# Reshaping a nanobody against a HEAT repeat protein

The target is a HEAT repeat domain-containing protein from Bacteroidaceae, possibly just one domain of it. The site is a mostly helical surface where aromatic and aliphatic side chains lie among charged ones, with some help from the connecting loops.

Target sequence: MISTIEEYIRLCDSDCRSDNRRTIVEELSHDVVSTILNHYPERLVWLAHNKRLPLEVLEILSNNETEDIRFTVAMTRRCNRKIFENLLLDKSESIRLILVRNKKL

Starting binder, a 117-residue nanobody: QVQLQESGGGLVQPGGSLRLSCAASGFKSWNSTGRWYRQAPGEEREFVAFIFDIDIKINYADSVKGRFTISRDNGKNTLYLQMNSLKPEDTAVYFCVAHKGKSKQSWGQGTQVTVSS

Here is the predicted structure of the unmutated complex.
Amino acid sequence: MISTIEEYIRLCDSDCRSDNRRTIVEELSHDVVSTILNHYPERLVWLAHNKRLPLEVLEILSNNETEDIRFTVAMTRRCNRKIFENLLLDKSESIRLILVRNKKL
Amino acid sequence: QVQLQESGGGLVQPGGSLRLSCAASGFKSWNSTGRWYRQAPGEEREFVAFIFDIDIKINYADSVKGRFTISRDNGKNTLYLQMNSLKPEDTAVYFCVAHKGKSKQSWGQGTQVTVSS
């Protein structure tokens, strides 16, 4: 588990591929996720790639104003019905097309 | 800040092949997402291909699946799009896009691909 924002940032910005991978596969503490959501909008694309994010966080990100963040959520294949419905109505055709091809739902 | 430069476009006959390259500078590490988009005149920008090599994830638009291959050379920090069995409807300006960690999304300037008989 990554439990401090300082550790998360260090791992993200590291030149070491295994450090970067920890930010994708390990659980992030609630405090880390909350801090990024509230204070680090430039890191939201990378946050959205984390495989352990709660679906509630993915739902928040699916409504983000930035297309690249919503695109990343669509690519995760971790959509519940609410996320799926949000993204099917997305103004970006690219996002909508990715959802149509996602047979997990 | 990441700077992206596409190359490898040109004029090709239907059924032909091209290999597009996207060279990135300004990365301190090579671990980023890579995407290709295309835009024909008067049309919206269209997703083509995506690669995230940290998670070994690759995705293609249905219109290019089986014909195009996205890849990355980690040693050269270069993103590639191998385009085979080209069709007139593939005619467009092709753009690469990259994003890592704290970096803003970066777009290249584009490279023209023209497929005509």

Numbering runs sequentially along each chain, without an antibody scheme. Every structure here is predicted, and every verdict on binding is computed from those structures rather than measured.

At the start, the binder's F52 rests against target I24, W46 and H49, its F50 against M75, and its F47 against F71. Binder R35, D55 and D62 form salt bridges with target D68, K51 and R101, respectively.

## Step 1: K57E+K100N+G101S

In silico, this variant's affinity improves over the starting design's. In CDR3, G101 only grazes the target, whereas serine hydrogen-bonds to target N20 and the C12 backbone and nestles against C12 and W46. Binder positions 57, in CDR2, and 100 stay marginal. Elsewhere, binder K102 gains a salt bridge to target D15, and binder N59 loses its hydrogen bond.

Serine looks like the main contributor, but the replacements arrive together, so that is an inference. All three carry forward.

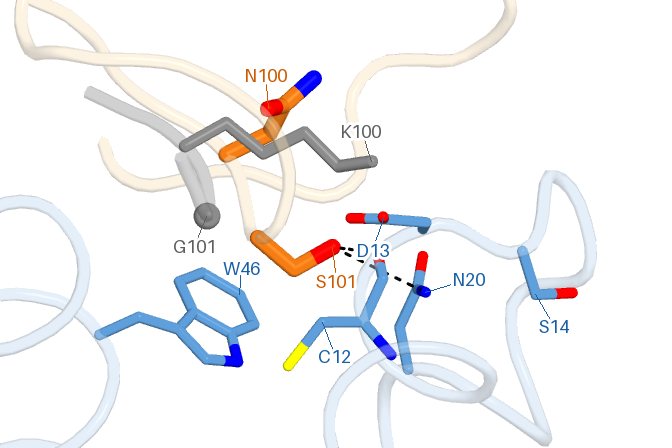
G101S and K100N near target C12, D13, S14, N20 and W46, with old side chains gray, new ones orange and target residues blue. Here and below, any dashes link polar atoms that lie close in one sampled model; the text counts only contacts that most of the models share.

## Step 2: W30D

I'd call W30D neutral for predicted binding. The CDR1 tryptophan only brushes target R17, and aspartate makes a backbone hydrogen bond to the same residue. The big ring apparently contributes little, but with nothing gained, W30 stays.

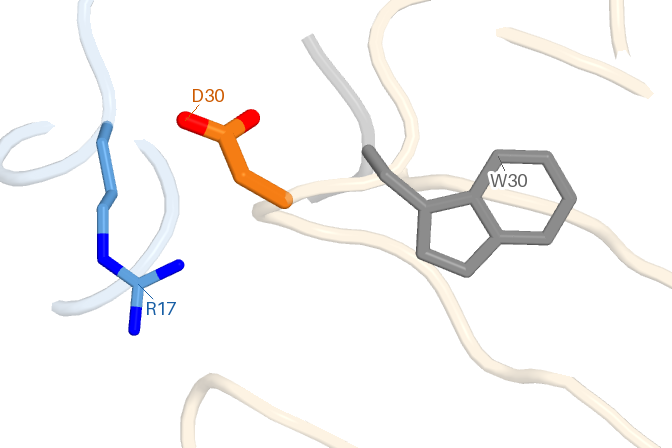
W30D beside target R17.

## Step 3: R35K+I54L+N100L

This variant is predicted to bind less tightly than the best design so far. In CDR1, lysine preserves arginine's contacts with target D68 and F71. In CDR2, L54 still lies against target W46, while L100 in CDR3 finds no lasting partner.

Farther off, binder K28 and K102 lose salt bridges to target D15, and binder F47 loses its backbone hydrogen bond to target S94. Those losses may matter, though I can't assign them to one replacement. The set is dropped.

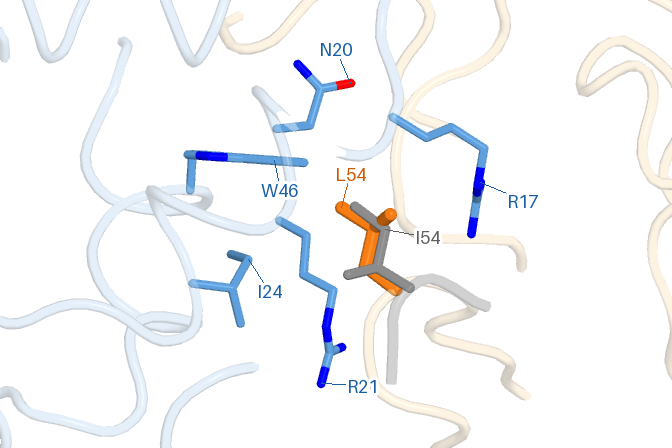
I54L among target R17, N20, R21, I24 and W46.

## Step 4: S103G

For S103G, we'd expect stronger binding than for the best design so far. This CDR3 serine has no stable contact, and glycine merely skims target E42. Binder F50 picks up target H49, while binder K28, N59 and Q105 lose contacts. That doesn't really explain the gain, although glycine may let the loop settle more comfortably. S103G is kept.

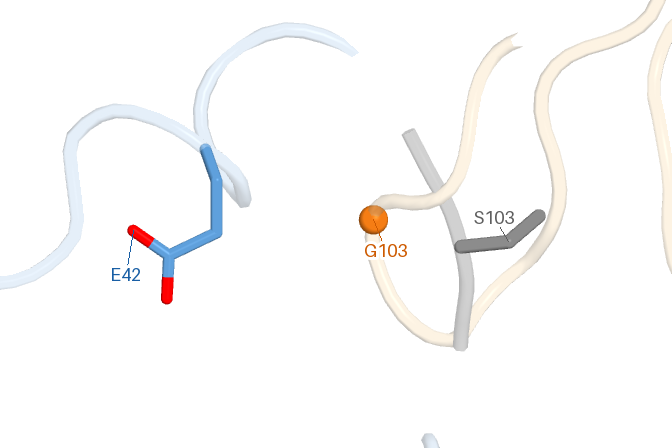
S103G near target E42.

## Step 5: T33S+D55N+S101G

The model says this combination greatly weakens the interface. Each replacement gives something up. In CDR1, S33 lacks threonine's methyl group and loosens against target H49. In CDR2, neutral N55 cannot keep the salt bridge to target K51. And G101 surrenders serine's hold on target C12 and W46, making a backbone hydrogen bond to R43 instead. New contacts elsewhere evidently don't compensate, and none of the three is kept.

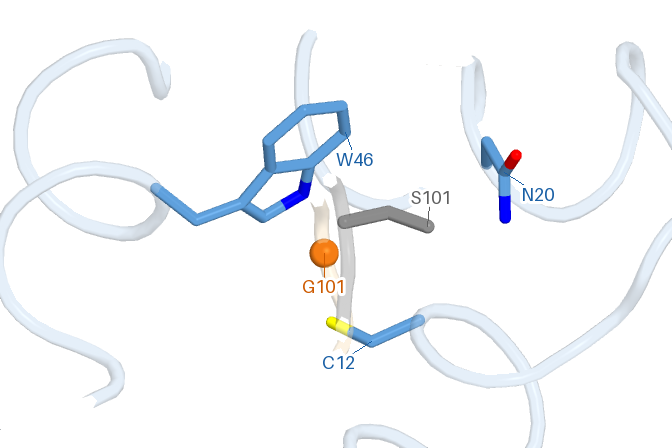
S101G with target C12, N20 and W46.

## Step 6: K28T+I54L+K102R

Computed affinity is on par with the best design so far. CDR1 position 28 has no settled contact either way. L54 spreads onto target R17 and W46, while R102 in CDR3 adds a hydrogen bond to the target's D13 backbone and a salt bridge to D15. A richer set of contacts need not mean a better interface, and the design stays as it is.

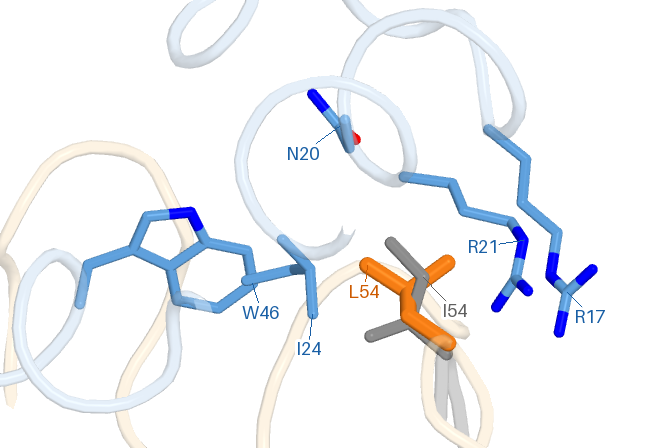
I54L against target R17, N20, R21, I24 and W46.

## Step 7: W30E

I'd call W30E a draw for predicted binding. In the current design, W30 leans on target R17; glutamate hardly reaches that arginine and forms no salt bridge. Neither acid helps at this CDR1 position, so a nearby opposite charge seems insufficient. W30 remains.

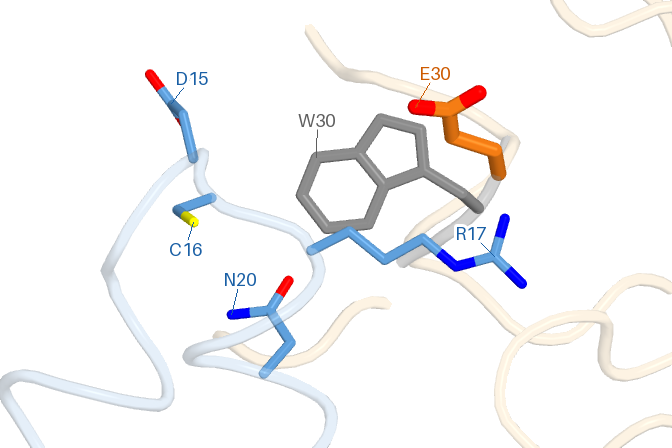
W30E near target D15, C16, R17 and N20.

## Step 8: F52Y+N100G+S101E

The modelled complex is far weaker than that of the best design so far. The variant cannot be placed reliably, so there are no new contacts to read. The replacements alter both F52's seat on target I24, W46 and H49 and S101's seat on C12 and W46, and either could be responsible. All three are discarded.

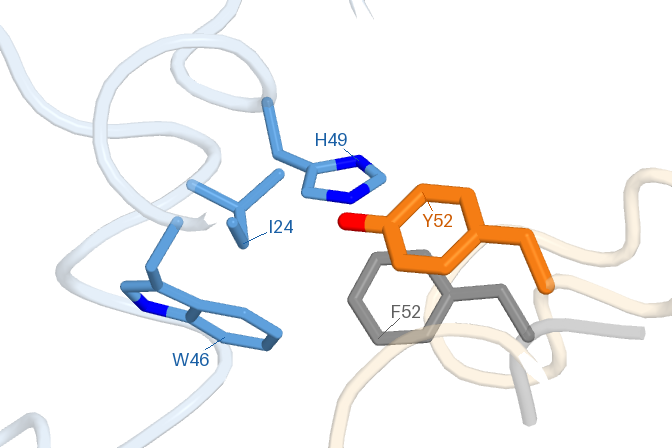
F52Y with target I24, W46 and H49.

## Step 9: K28G+D55F+S101L

Here we'd expect much weaker binding than for the best design so far. Again, no trustworthy arrangement emerges. On chemistry alone, phenylalanine cannot form the salt bridge to target K51, and leucine's side chain cannot hydrogen-bond to the target's C12 backbone. The variant is set aside.

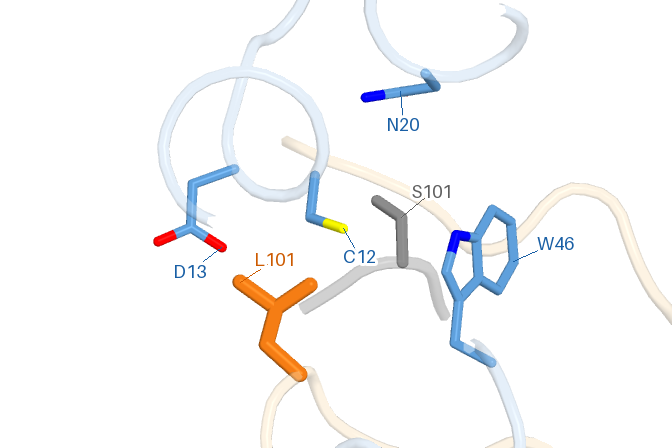
S101L laid onto the earlier design's pose, with target C12, D13, N20 and W46.

## Step 10: F52Y

The model says F52Y alone severely weakens the interface. Tyrosine hydrogen-bonds to target H49 and reaches M75, but leaves I24 and W46. Binder T33 and F50 also lose their packing against target H49.

My reading is that the hydroxyl doesn't fit this largely hydrophobic patch and displaces the ring. That could be enough to account for step 8 as well. F52 stays.

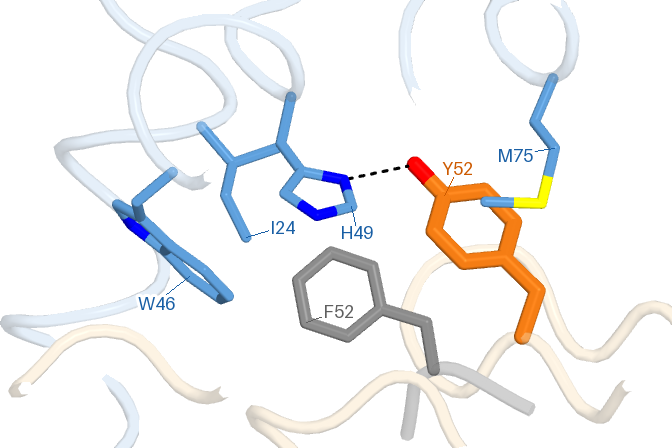
F52Y among target I24, W46, H49 and M75.

## Step 11: S32A+I54V+D55S

In silico, affinity roughly matches the best design so far. CDR1 position 32 stays at the fringe of target W46, and V54 keeps target N20 and R21 while adding R17. S55 trades the salt bridge to target K51 for a backbone hydrogen bond. That bridge therefore looks dispensable, at least in this company. Nothing carries forward.

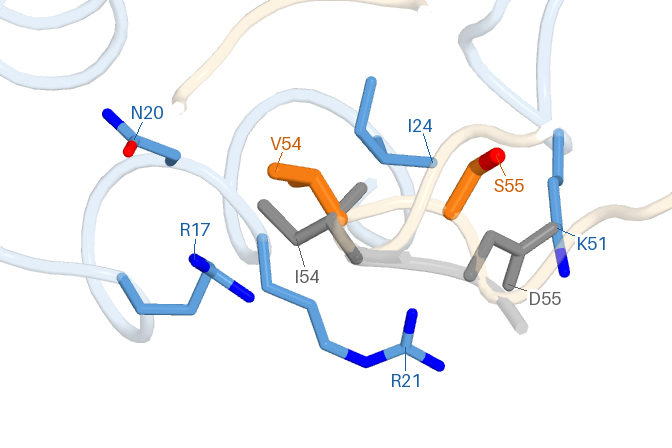
I54V and D55S with target R17, N20, R21, I24 and K51.

## Step 12: N31D

I'd call N31D a loser for predicted binding. Both CDR1 side chains only brush target N20 and W46, and binder N59 actually gains contacts, so the contacts don't explain the decline. Perhaps a charge is costly here without a partner. N31 is retained.

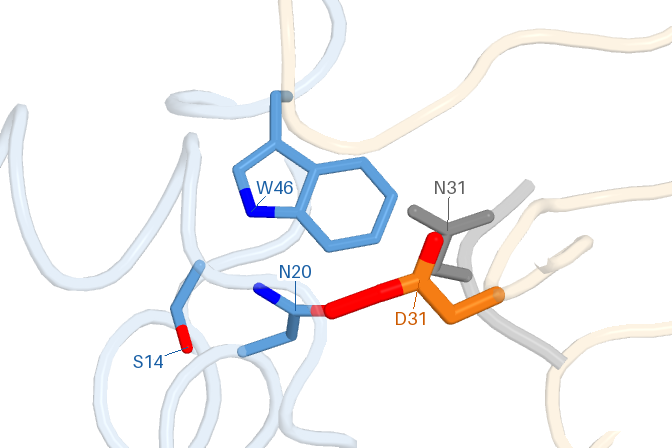
N31D near target S14, N20 and W46.

## Step 13: S101Y

The S101Y complex is predicted to hold far less tightly than the best design so far. Tyrosine lies against target D13, giving up the hydrogen bond to the C12 backbone and the packing with C12 and W46. The ring is probably too large for the niche serine occupies. This isolates position 101 as sensitive, and serine stays.

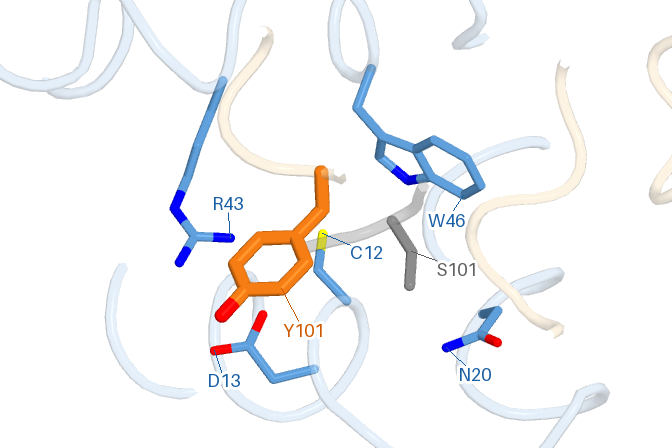
S101Y with target C12, D13, N20, R43 and W46.

## Step 14: D53N

For D53N, we'd expect weaker binding than for the best design so far. This CDR2 residue exchanges a backbone hydrogen bond with target R17 for a hydrogen bond to N20, and the nanobody shifts. New salt bridges appear, but binder T33 comes off target H49 and binder I54 off target R21. Aspartate may help position the loop, and it is retained.

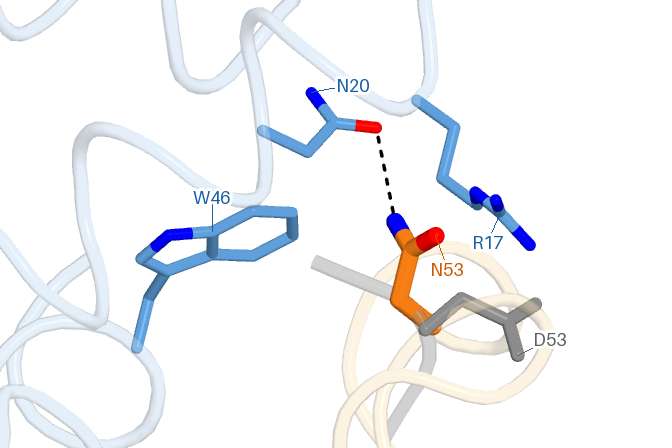
D53N with target R17, N20 and W46, the old binder laid onto the new pose.

## Step 15: D55G+I56G+K102R

The model says this combination strengthens the interface. G55 replaces the salt bridge to target K51 with a backbone hydrogen bond, and its CDR2 neighbor at 56 has no consistent contact before or after. Where K102 simply rests on target D13, arginine also hydrogen-bonds to that backbone and pairs with D15. Binder N31 engages target N20 too.

Arginine's broad, charged head suits this acidic stretch, but it makes the same contacts in step 6 without a net gain, so the glycines may matter. All three carry forward.

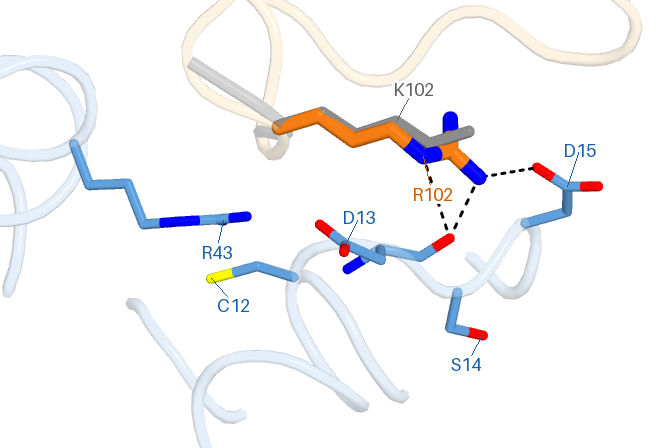
K102R beside target C12, D13, S14, D15 and R43.

## Step 16: T33Q+S101N+R102I

Computed affinity is about level with the best design so far. Q33 stays against target H49 and adds hydrogen bonds to H49 and T72. N101 preserves the bond to the target's C12 backbone, while I102 forfeits arginine's polar contacts with target D13 and D15. Gains and losses may cancel, and the set is not adopted.

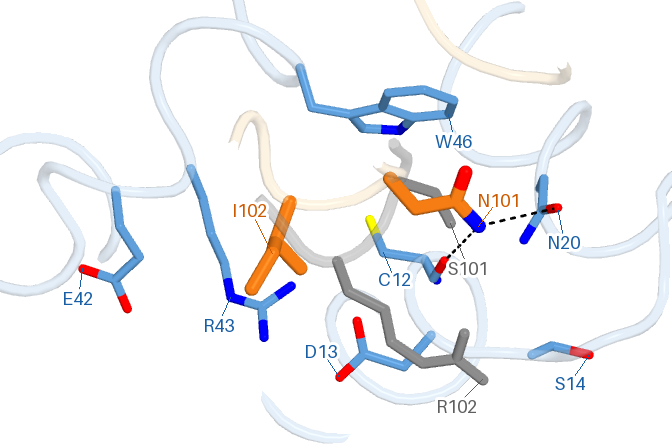
S101N and R102I with target C12, D13, S14, N20, E42, R43 and W46.

## The resulting design: D55G+I56G+K57E+K100N+G101S+K102R+S103G

The best design overall comes from step 15 and includes the replacements from steps 1 and 4. Its predicted binding is far better than the start's, and its interface is modelled with confidence.

Final sequence: QVQLQESGGGLVQPGGSLRLSCAASGFKSWNSTGRWYRQAPGEEREFVAFIFDIGGEINYADSVKGRFTISRDNGKNTLYLQMNSLKPEDTAVYFCVAHNSRGKQSWGQGTQVTVSS

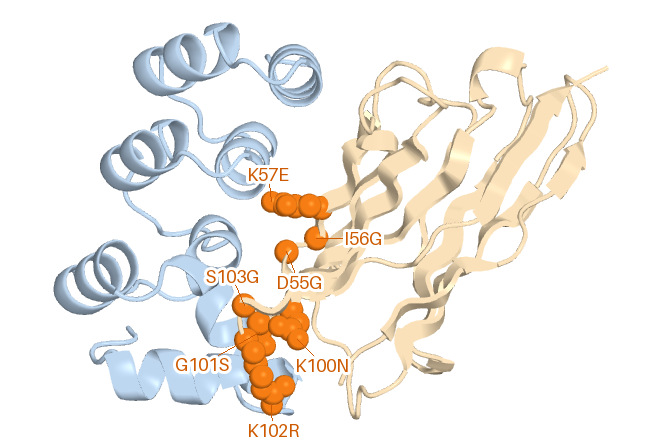
The whole final complex, with the target pale blue, the binder pale orange and side chains that differ from the start as orange spheres.

## What this target wants

The predictions favor an aromatic center, with binder F52 on target I24, W46 and H49, supported by binder F50 and T33 on H49 and binder F47 on F71. Around it, binder R35 pairs with target D68, and an aliphatic residue at binder position 54 lies against target N20 and R21.

In CDR3, they favor a small hydrogen-bond donor at 101 that reaches the target's C12 backbone: serine, or possibly asparagine. Arginine at 102 complements target D13 and D15, though its benefit is never isolated. Glycine is favored at binder position 103 and, as part of a combination, at 55 and 56.

On the binder, the predictions argue against tyrosine at 52, bulk at 101, and exchanging amide and acid at N31 or D53. An added hydrogen bond or salt bridge appears to be a poor trade when it costs packing around target W46 and H49.